# Acylphosphatase (Bacillaceae) minibinder: sequence variants and predicted binding

The target is an acylphosphatase from Bacillaceae; the sequence used may be one domain of it.

Target sequence: MRIHGIIHGRVQGVGFRFSAKQYAVKHNLCGWVKNKLDGTVEIEVEGKKSEMDSFLSELKRGFHPAIKVTDMILTPLDKEVGYQEFHIKH

Starting design, an 87-residue minibinder: MRAELRRRLRRRFRRHFDRIIREVAGDDPELERRIREVLRGARGLSLSTVYARFSAIRSERALRFLAAFFRFLDEHGDEAYRLLFLQ

Predicted structure:
């Protein structure tokens, strides 16, 4: 499955994208994560549903206390792209 | 060329963090030593674990360093990831 997300909160400059990559790799998920100019983080993730559910749960908790996730807007997508790794975009 | 590029990045990162550690620790050499000890051991660890270890120092200045460390990781993305976690 593939999911697109917009993450709101204290999520830039606090290691969020780095933590997201660490956890995506742990869960065998591929895709990318990037900071947006409006202060949100945009993410796209694809892989198995069970691994995705685990990853999204950790992401919602914020990984560590310097991160605060206040809202997540998640959109399931119809087709997988076939990402081969998880990238931190700029 | 790839090994040389990695060595260059590691030296640049070390210089950057040395400056911040000295700024944060000020005239407290014990605090500086503890920050360096946690940072030296952080390779390969989750940021959750790194956060917990810096919190265990029980110093607001150590947490200020950690915040700067997180900002640095954010600025350098996949470069920082490769340097800290692929070895």
């Amino acid at each position: 499955m593939r999911i697109h997300g917009i993450i709101h909160g204290r999520v830039q400059g606090v290691g969020f994208r780095f933590s997201a990559k660490q956890y995506a790799v742990k869960h065998n998920l591929c895709g990318w994560v990037k900071n947006k100019l409006d202060g949100t983080v945009e993410i796209e993730v694809e892989g198995k549903k069970s691994e995705m559910d685990s990853f999204l749960s950790e992401l919602k908790r914020g990984f560590h206390p310097a991160i605060k996730v206040t809202d997540m807007i998640l959109t399931p997508l119809d087709k997988e792209v076939g990402y081969q790794e998880f990238h931190i975009k700029h | 060329m790839r090994a040389e590029l990695r060595r260059r990045l590691r030296r640049r990162f070390r210089r950057h963090f040395d400056r911040i550690i000295r700024e944060v620790a000020g005239d407290d050499p014990e605090l500086e030593r503890r920050i360096r000890e946690v940072l030296r051991g952080a390779r390969g660890l989750s940021l959750s674990t790194v956060y917990a270890r810096f919190s265990a120092i029980r110093s607001e200045r150590a947490l200020r360093f950690l915040a700067a460390f997180f900002r640095f990781l954010d600025e350098h993305g996949d470069e920082a990831y490769r340097l800290l976690f692929l070895q």

Structures and outcomes alike are computed, not measured: the effect of each sequence change is inferred from how a structure prediction model judges the interface, and whether any of these designs really binds is unknown.

1. Looked at D74Q today, made on the starting design, which serves as the working design here. Predicted call: reduces binding, by a large margin. Binder residue D74 sits in helix 4 and faces the target's G13–R17 loop. Its side chain hydrogen-bonds to the backbone of G13 and to N35, and it forms a salt bridge with R17. Glutamine is polar but uncharged, so losing the charge opposite R17 is a likely part of the problem. The variant has no reliably placed interface, so its new contacts can't be read. The starting design remains the working design.

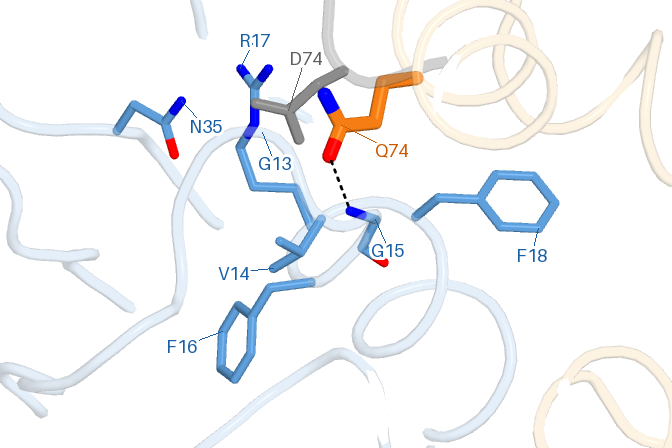
D74Q on the binder, with the old side chain in gray, the new one in orange and target residues G13, V14, G15, F16, R17, F18 and N35 in blue. Dashes in these pictures mark polar contacts in a single prediction; the text follows the consensus of the predictions, so the two can differ.

2. Tried D74Y, at the same helix 4 position; binding to the target drops sharply, per model. The aspartate being replaced is the one that pairs with the target's R17 and hydrogen-bonds to G13 and N35. Tyrosine is much larger and carries no negative charge, so it probably can't stand in for a compact acid here. That reading also fits the glutamine result. Again the model offers no trustworthy placement for the new side chain. The mutation is not kept.

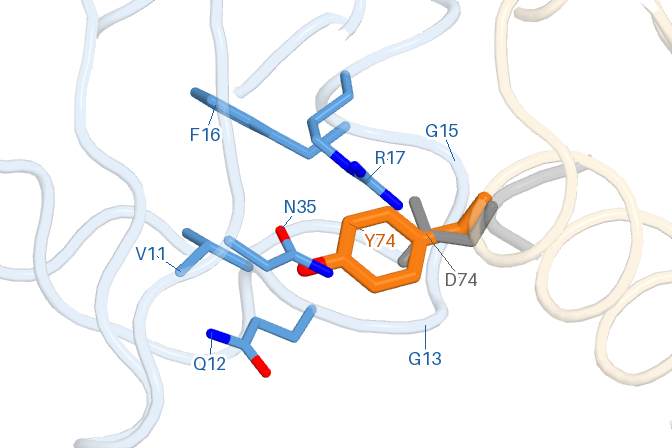
D74Y laid onto the earlier design's pose, near target residues G13, G15, F16, R17 and N35.

3. After L47V/F70L/D78Y, the binder likely binds much more loosely. In the working design, L47 (helix 3) lies against the target's G15 and F18, while its backbone hydrogen-bonds to Q22. F70 (helix 4) covers V14, G15, H64 and A66. D78 (helix 5) forms a salt bridge with K21 and hydrogen-bonds to H87 and to the backbone of I88. The variant trims two hydrophobic side chains and removes an acid all at once, so the loss can't be assigned to any one of them. Its own contacts are too uncertain to describe. All three positions revert.

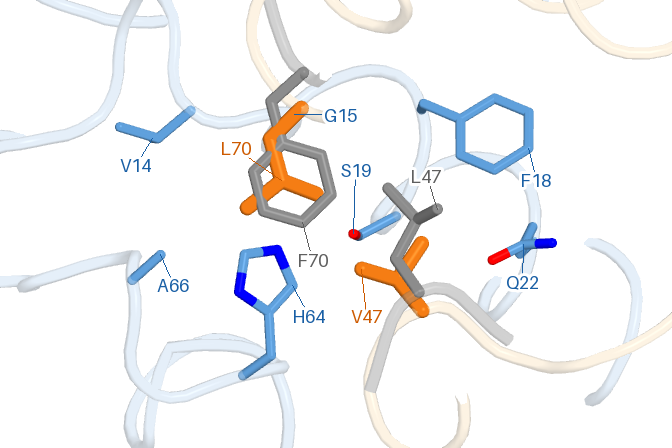
L47V and F70L on the binder, with target residues V14, G15, F18, S19, Q22, H64 and A66.

4. When D78M is applied, contact with the target should weaken greatly, by prediction. This variant changes D78 alone. In the working design that helix 5 aspartate pairs with the target's K21, hydrogen-bonds to H87 and the backbone of I88, and touches both of those residues. Methionine is hydrophobic and uncharged, so it can't keep the salt bridge, which probably accounts for some of the loss. Where methionine would settle is unclear, as the predicted interface is no longer dependable. D78 stays in the working design.

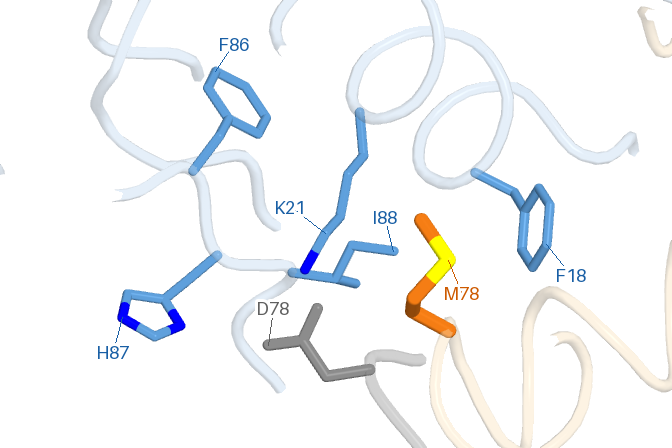
D78M laid onto the earlier design's pose, near target residues F18, K21, F86, H87 and I88.

5. It is the F70Q variant whose binding is assessed here, and that binding is predicted to be far weaker than that of the working design. F70, in the middle of helix 4, rests its aromatic ring on the target's V14, G15, H64 and A66. Glutamine swaps the ring for a polar chain, which likely suits this mostly nonpolar patch less well. No replacement contacts can be named with confidence. The phenylalanine is retained.

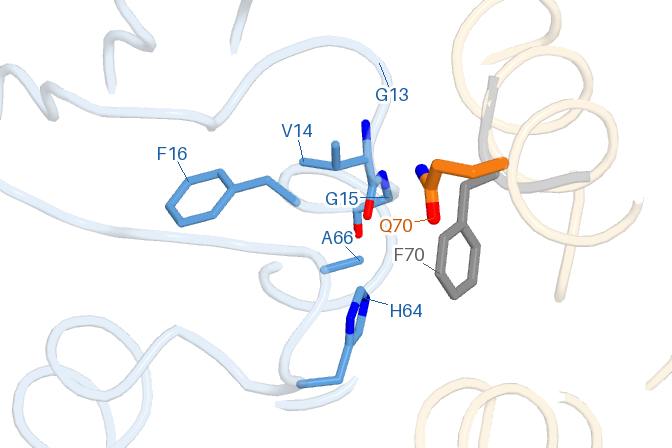
F70Q laid onto the earlier design's pose, near target residues G13, V14, G15, F16, H64 and A66.

6. Looked at A67G today. Predicted call: reduces binding, plainly but less drastically than the mutations at D74. A67 is in helix 4, one turn before R71, and comes only marginally near the target's G13. The mutation removes a single methyl group from the binder. So small a contact doesn't explain the predicted loss, and the variant's interface is too uncertain to supply another reason. A67 stays.

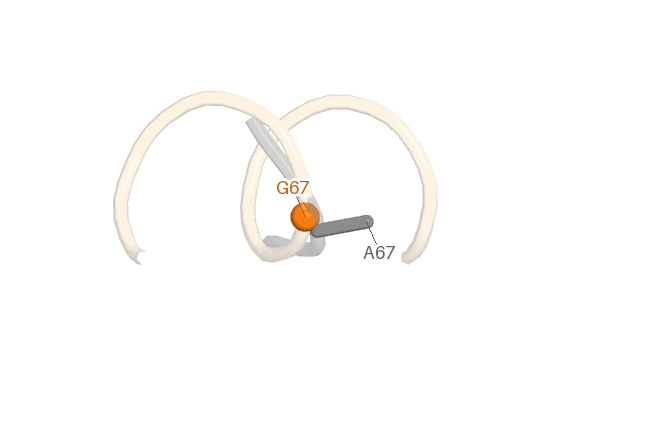
A67G on the binder's helix 4, with no target residue close enough to be drawn.

7. Tried L73A; binding to the target drops sharply, per model. L73 is in helix 4, next to D74, and its side chain lies against the target's F18. Alanine is hydrophobic too, but much smaller, so it probably leaves part of F18 uncovered. The model doesn't settle on a dependable interface for this variant, so whether alanine still reaches F18 is unknown. The working design keeps L73.

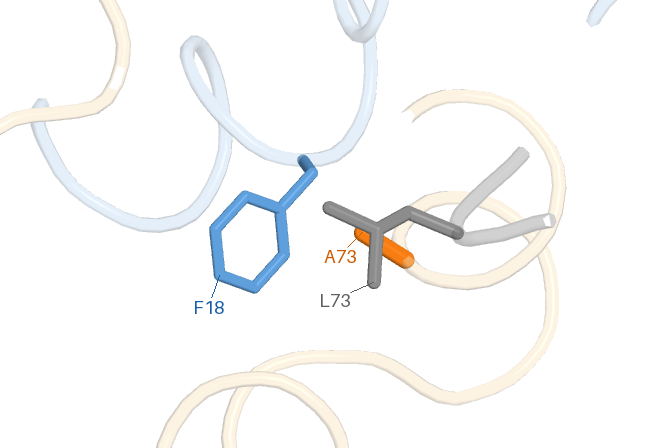
L73A on the binder, with target residue F18.

8. After L73I, the binder likely binds much more loosely. The site is the same: a helix 4 leucine against the target's F18. Isoleucine matches leucine in size and hydrophobicity but branches differently, so lost bulk can't be the explanation this time. The shape of the side chain may matter, though that is a tentative inference, because the new contacts are not resolved with any confidence. The working design is still the starting design.

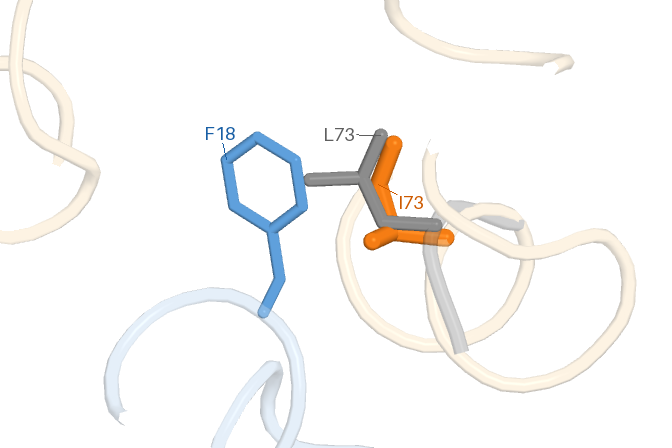
L73I on the binder, with target residue F18.

9. When Y51F/E75A/G77A is applied, contact with the target should weaken, by prediction. Y51 (helix 3) lies across the target's H64, P65 and A66. E75, near the end of helix 4, is at the fringe of H90, and G77, in the following loop, is at the fringe of I88 and H90. Phenylalanine keeps the aromatic ring and loses only the hydroxyl, while E75A removes a negative charge. The three mutations come together and the resulting interface is uncertain, so none can be singled out. None is carried forward.

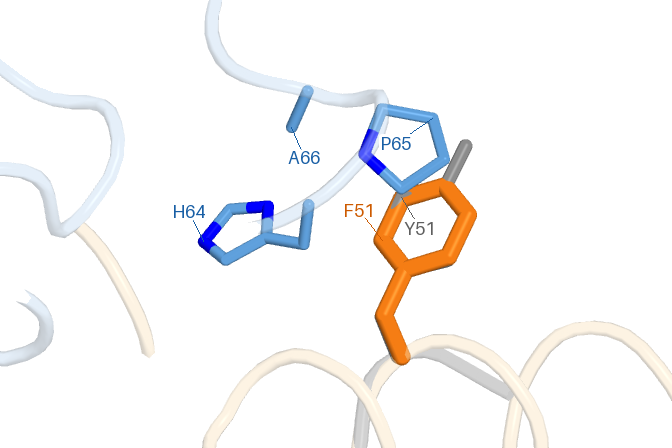
Y51F on the binder, with target residues H64, P65 and A66.

10. It is the Y51R/L73F/L84M variant whose binding is assessed here, and that binding is predicted to be far weaker than that of the working design. Y51 covers the target's H64, P65 and A66, and L73 covers F18. L84, in helix 5, is only at the edge of F18. The variant puts a charged chain where an aromatic ring was, a bulkier ring at 73 and a more flexible chain at 84. Which of these does the damage can't be told, and the model gives no firm contacts for any of them. All three revert.

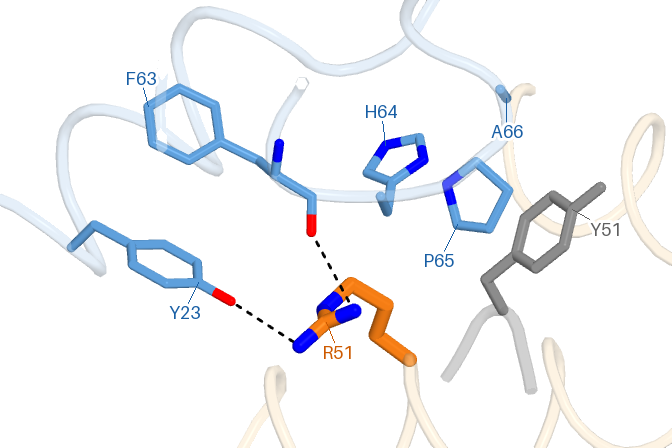
Y51R on the binder, with target residues Y23, F63, H64, P65 and A66.

11. Looked at L47S today. Predicted call: enhances binding, by a clear margin. L47 sits near the start of helix 3 against the target's G15 and F18, with its backbone hydrogen-bonded to Q22. Serine gives up that hydrophobic contact, but its side chain hydrogen-bonds to S19 and Q22, and the backbone bond to Q22 remains. A small polar side chain probably suits these two polar neighbors better. D74 on the binder shifts as well: its side chain now bonds to the backbone of G15 and F16 rather than G13, and it lets go of N35. L47S is adopted, and the working design now carries it.

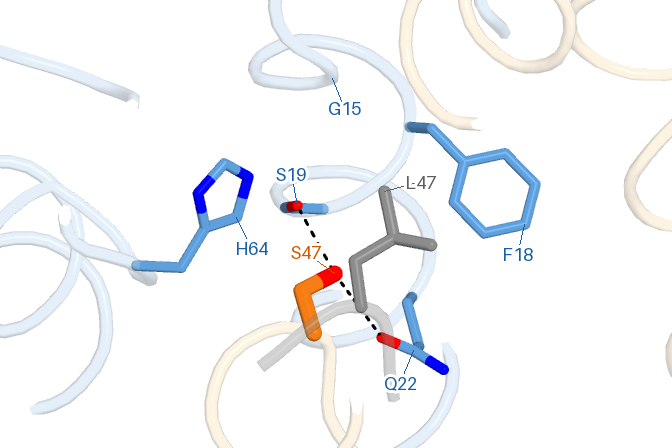
L47S on the binder, with target residues G15, F18, S19, Q22 and H64.

12. Tried L73A again, now on the design with S47; binding to the target drops, per model, though less severely than when it was made on the starting design. This time the interface is readable, and A73 still touches the target's F18. Elsewhere, D74 gains a salt bridge with R17 but loses its side-chain hydrogen bonds to the backbone of G15 and F16. Alanine's smaller hydrophobic surface is a plausible reason for the loss, in line with the earlier attempt. L73 is kept.

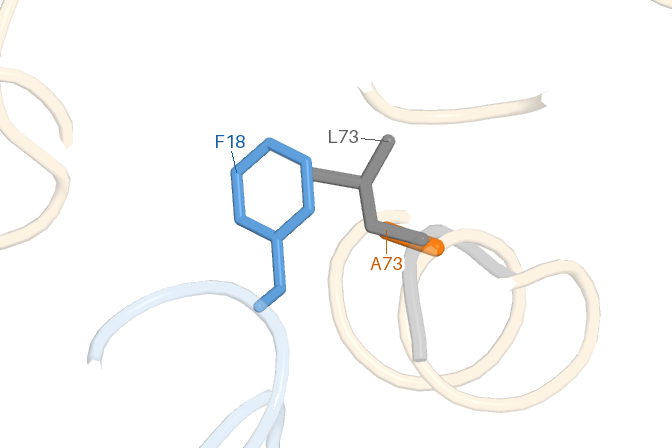
L73A on the binder carrying S47, with target residue F18.

13. After S46T/E75H/D78F, the binder likely binds much more loosely. S46, in the loop before helix 3, is at the margin of the target's Q22, and E75 is at the margin of R17 and H90. D78 is the helix 5 acid that holds K21, H87 and I88. Phenylalanine can't form the salt bridge with K21, and D78M alone was also strongly unfavorable, so D78F is a reasonable suspect. The grouping doesn't prove it, and the new contacts are unresolved. The working design keeps S46, E75 and D78.

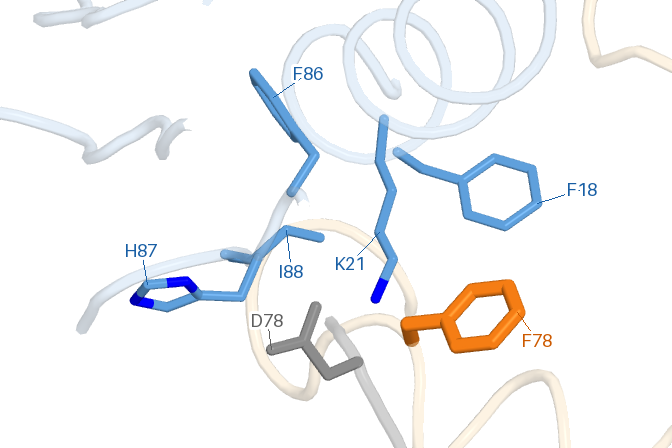
D78F on the binder, with target residues F18, K21, F86, H87 and I88.

14. When L45M is applied, contact with the target should persist essentially unchanged, by prediction. L45 is in the loop before helix 3, and its listed contact is a hydrogen bond from its own backbone to the target's Q22. Methionine makes the same bond. Since the side chain isn't involved, exchanging one hydrophobic chain for another probably matters little. With no gain predicted, the mutation is not adopted.

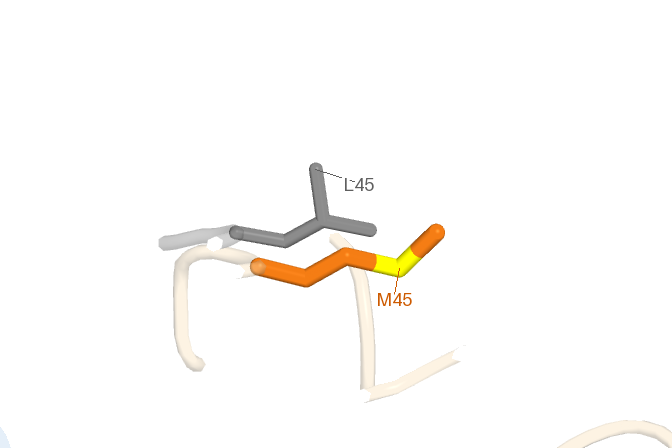
L45M on the binder's loop, with no target residue close enough to be drawn.

15. It is the S48R variant whose binding is assessed here, and that binding is predicted to be stronger than that of the working design, by a clear margin. S48, in helix 3, is only marginally near the target's F63 and H64. Arginine reaches much further: it forms a salt bridge with E58, its side chain hydrogen-bonds to the backbone of F63, and it lies against F63. A backbone-to-backbone hydrogen bond with F63 appears too, and S47 now touches H64. The added charge pairing with E58 likely helps, even though the target's R61, also positive, is close by. S48R joins L47S in the working design.

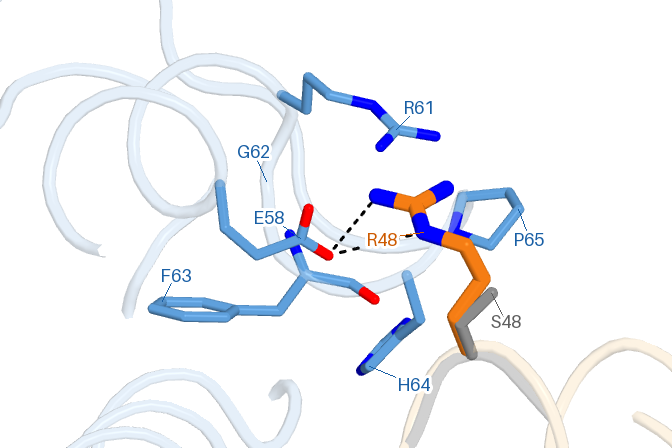
S48R on the binder, with target residues E58, R61, G62, F63, H64 and P65.

16. Looked at T49E/L73A/H76L today. Predicted call: does essentially nothing to binding. T49 (helix 3) has no lasting contact with the target, and neither does the glutamate that replaces it. A73 still touches F18, as L73 does, and position 76 (helix 4) stays at the fringe of H90. R48 loses its side-chain hydrogen bond to the backbone of F63. L73A alone was unfavorable on earlier designs, so its companions may offset it here, but the contacts don't show how. The working design is unchanged.

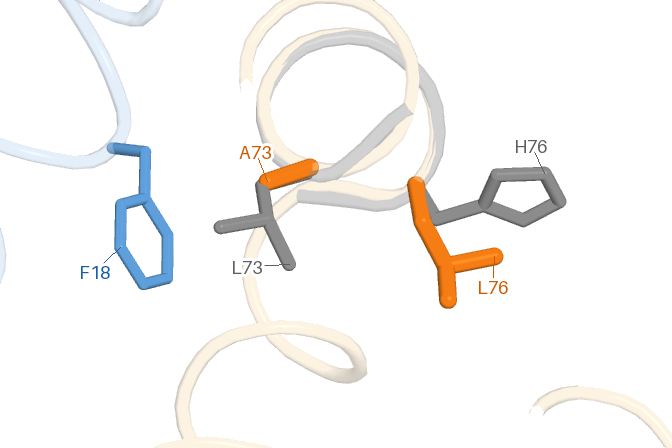
L73A and H76L on the binder, with target residue F18.

17. Tried Y81I; binding to the target drops, per model. Y81, in helix 5, touches the target's F18, K21, Q22 and V25. Isoleucine keeps F18 and K21 but no longer reaches Q22 or V25, probably because it is smaller and lacks the ring. Nearby, F70 on the binder picks up F18 and loses V14. The tyrosine stays in the working design.

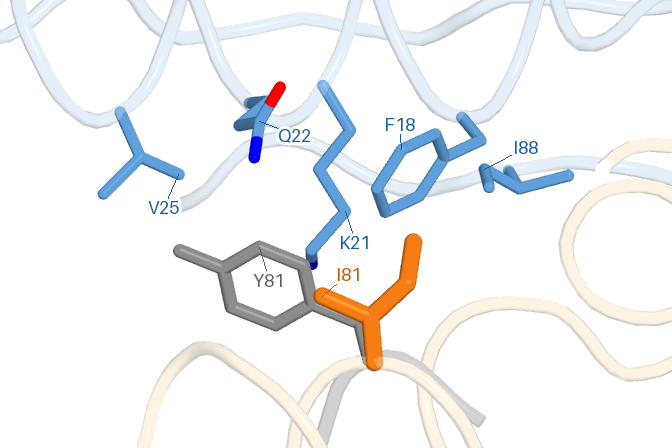
Y81I on the binder, with target residues F18, K21, Q22, V25 and I88.

18. After H76L/F85M/Q87R, the binder is predicted to bind more tightly, by a clear margin. F85, in helix 5, lies against the target's F18; methionine in its place touches Q22 instead. A80 and L84, also in helix 5, now both contact F18. L76 has no lasting contact, R87 has none either, and R48 gives up its contact with F63. The new coverage of F18 may contribute, but the three mutations are not separated, so none gets the credit alone. All three are adopted.

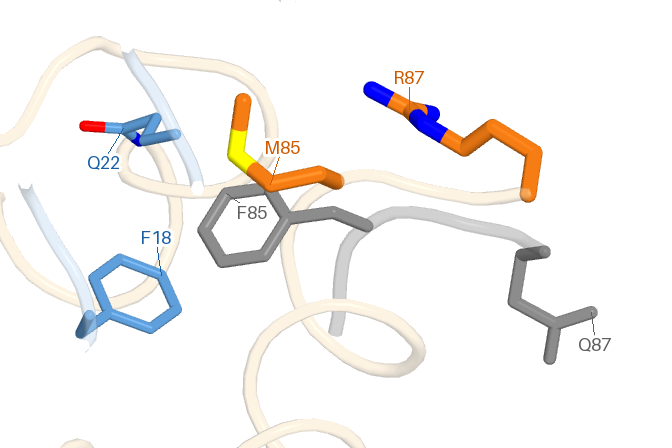
F85M and Q87R on the binder, with target residues F18 and Q22.

The overall best is therefore the design carrying L47S/S48R/H76L/F85M/Q87R, with predicted binding far stronger than that of the starting design.

Final design: MRAELRRRLRRRFRRHFDRIIREVAGDDPELERRIREVLRGARGLSSRTVYARFSAIRSERALRFLAAFFRFLDELGDEAYRLLMLR

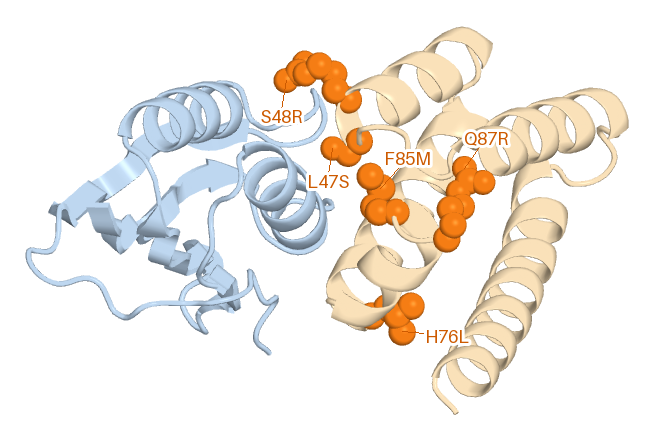
The whole final complex, with the target in pale blue, the binder in pale orange and the side chains that differ from the starting design as orange spheres.

What this target wants from a binder

The predictions favor two acids on the binder above all. D74 serves the target's G15–F18 backbone, and both replacements tried there are strongly unfavorable. D78 serves K21, H87 and I88; methionine alone is strongly unfavorable there, and tyrosine and phenylalanine do no better in groups. The predictions favor keeping both acids rather than trading either for a neutral side chain.

Between them, the predictions favor hydrophobic cover. F70 suits V14, G15 and H64, and a polar glutamine there is costly. L73 suits F18: alanine or isoleucine alone is unfavorable, though alanine is tolerated in one group. Y81 does better than isoleucine beside K21, Q22 and V25. Y51 lies over H64, P65 and A66, but it was changed only in groups, so its importance is less certain.

At the start of helix 3, the predictions favor a small polar residue at 47, near S19 and Q22, and a long, positively charged one at 48, reaching toward F63. The salt bridge with E58 seen when R48 was introduced is not among the final design's predicted contacts, so it is the less dependable part of that gain. Position 45 works through its backbone and tolerates methionine. The benefit at 76, 85 and 87 belongs to the group, and the penalty for glycine at 67 remains unexplained.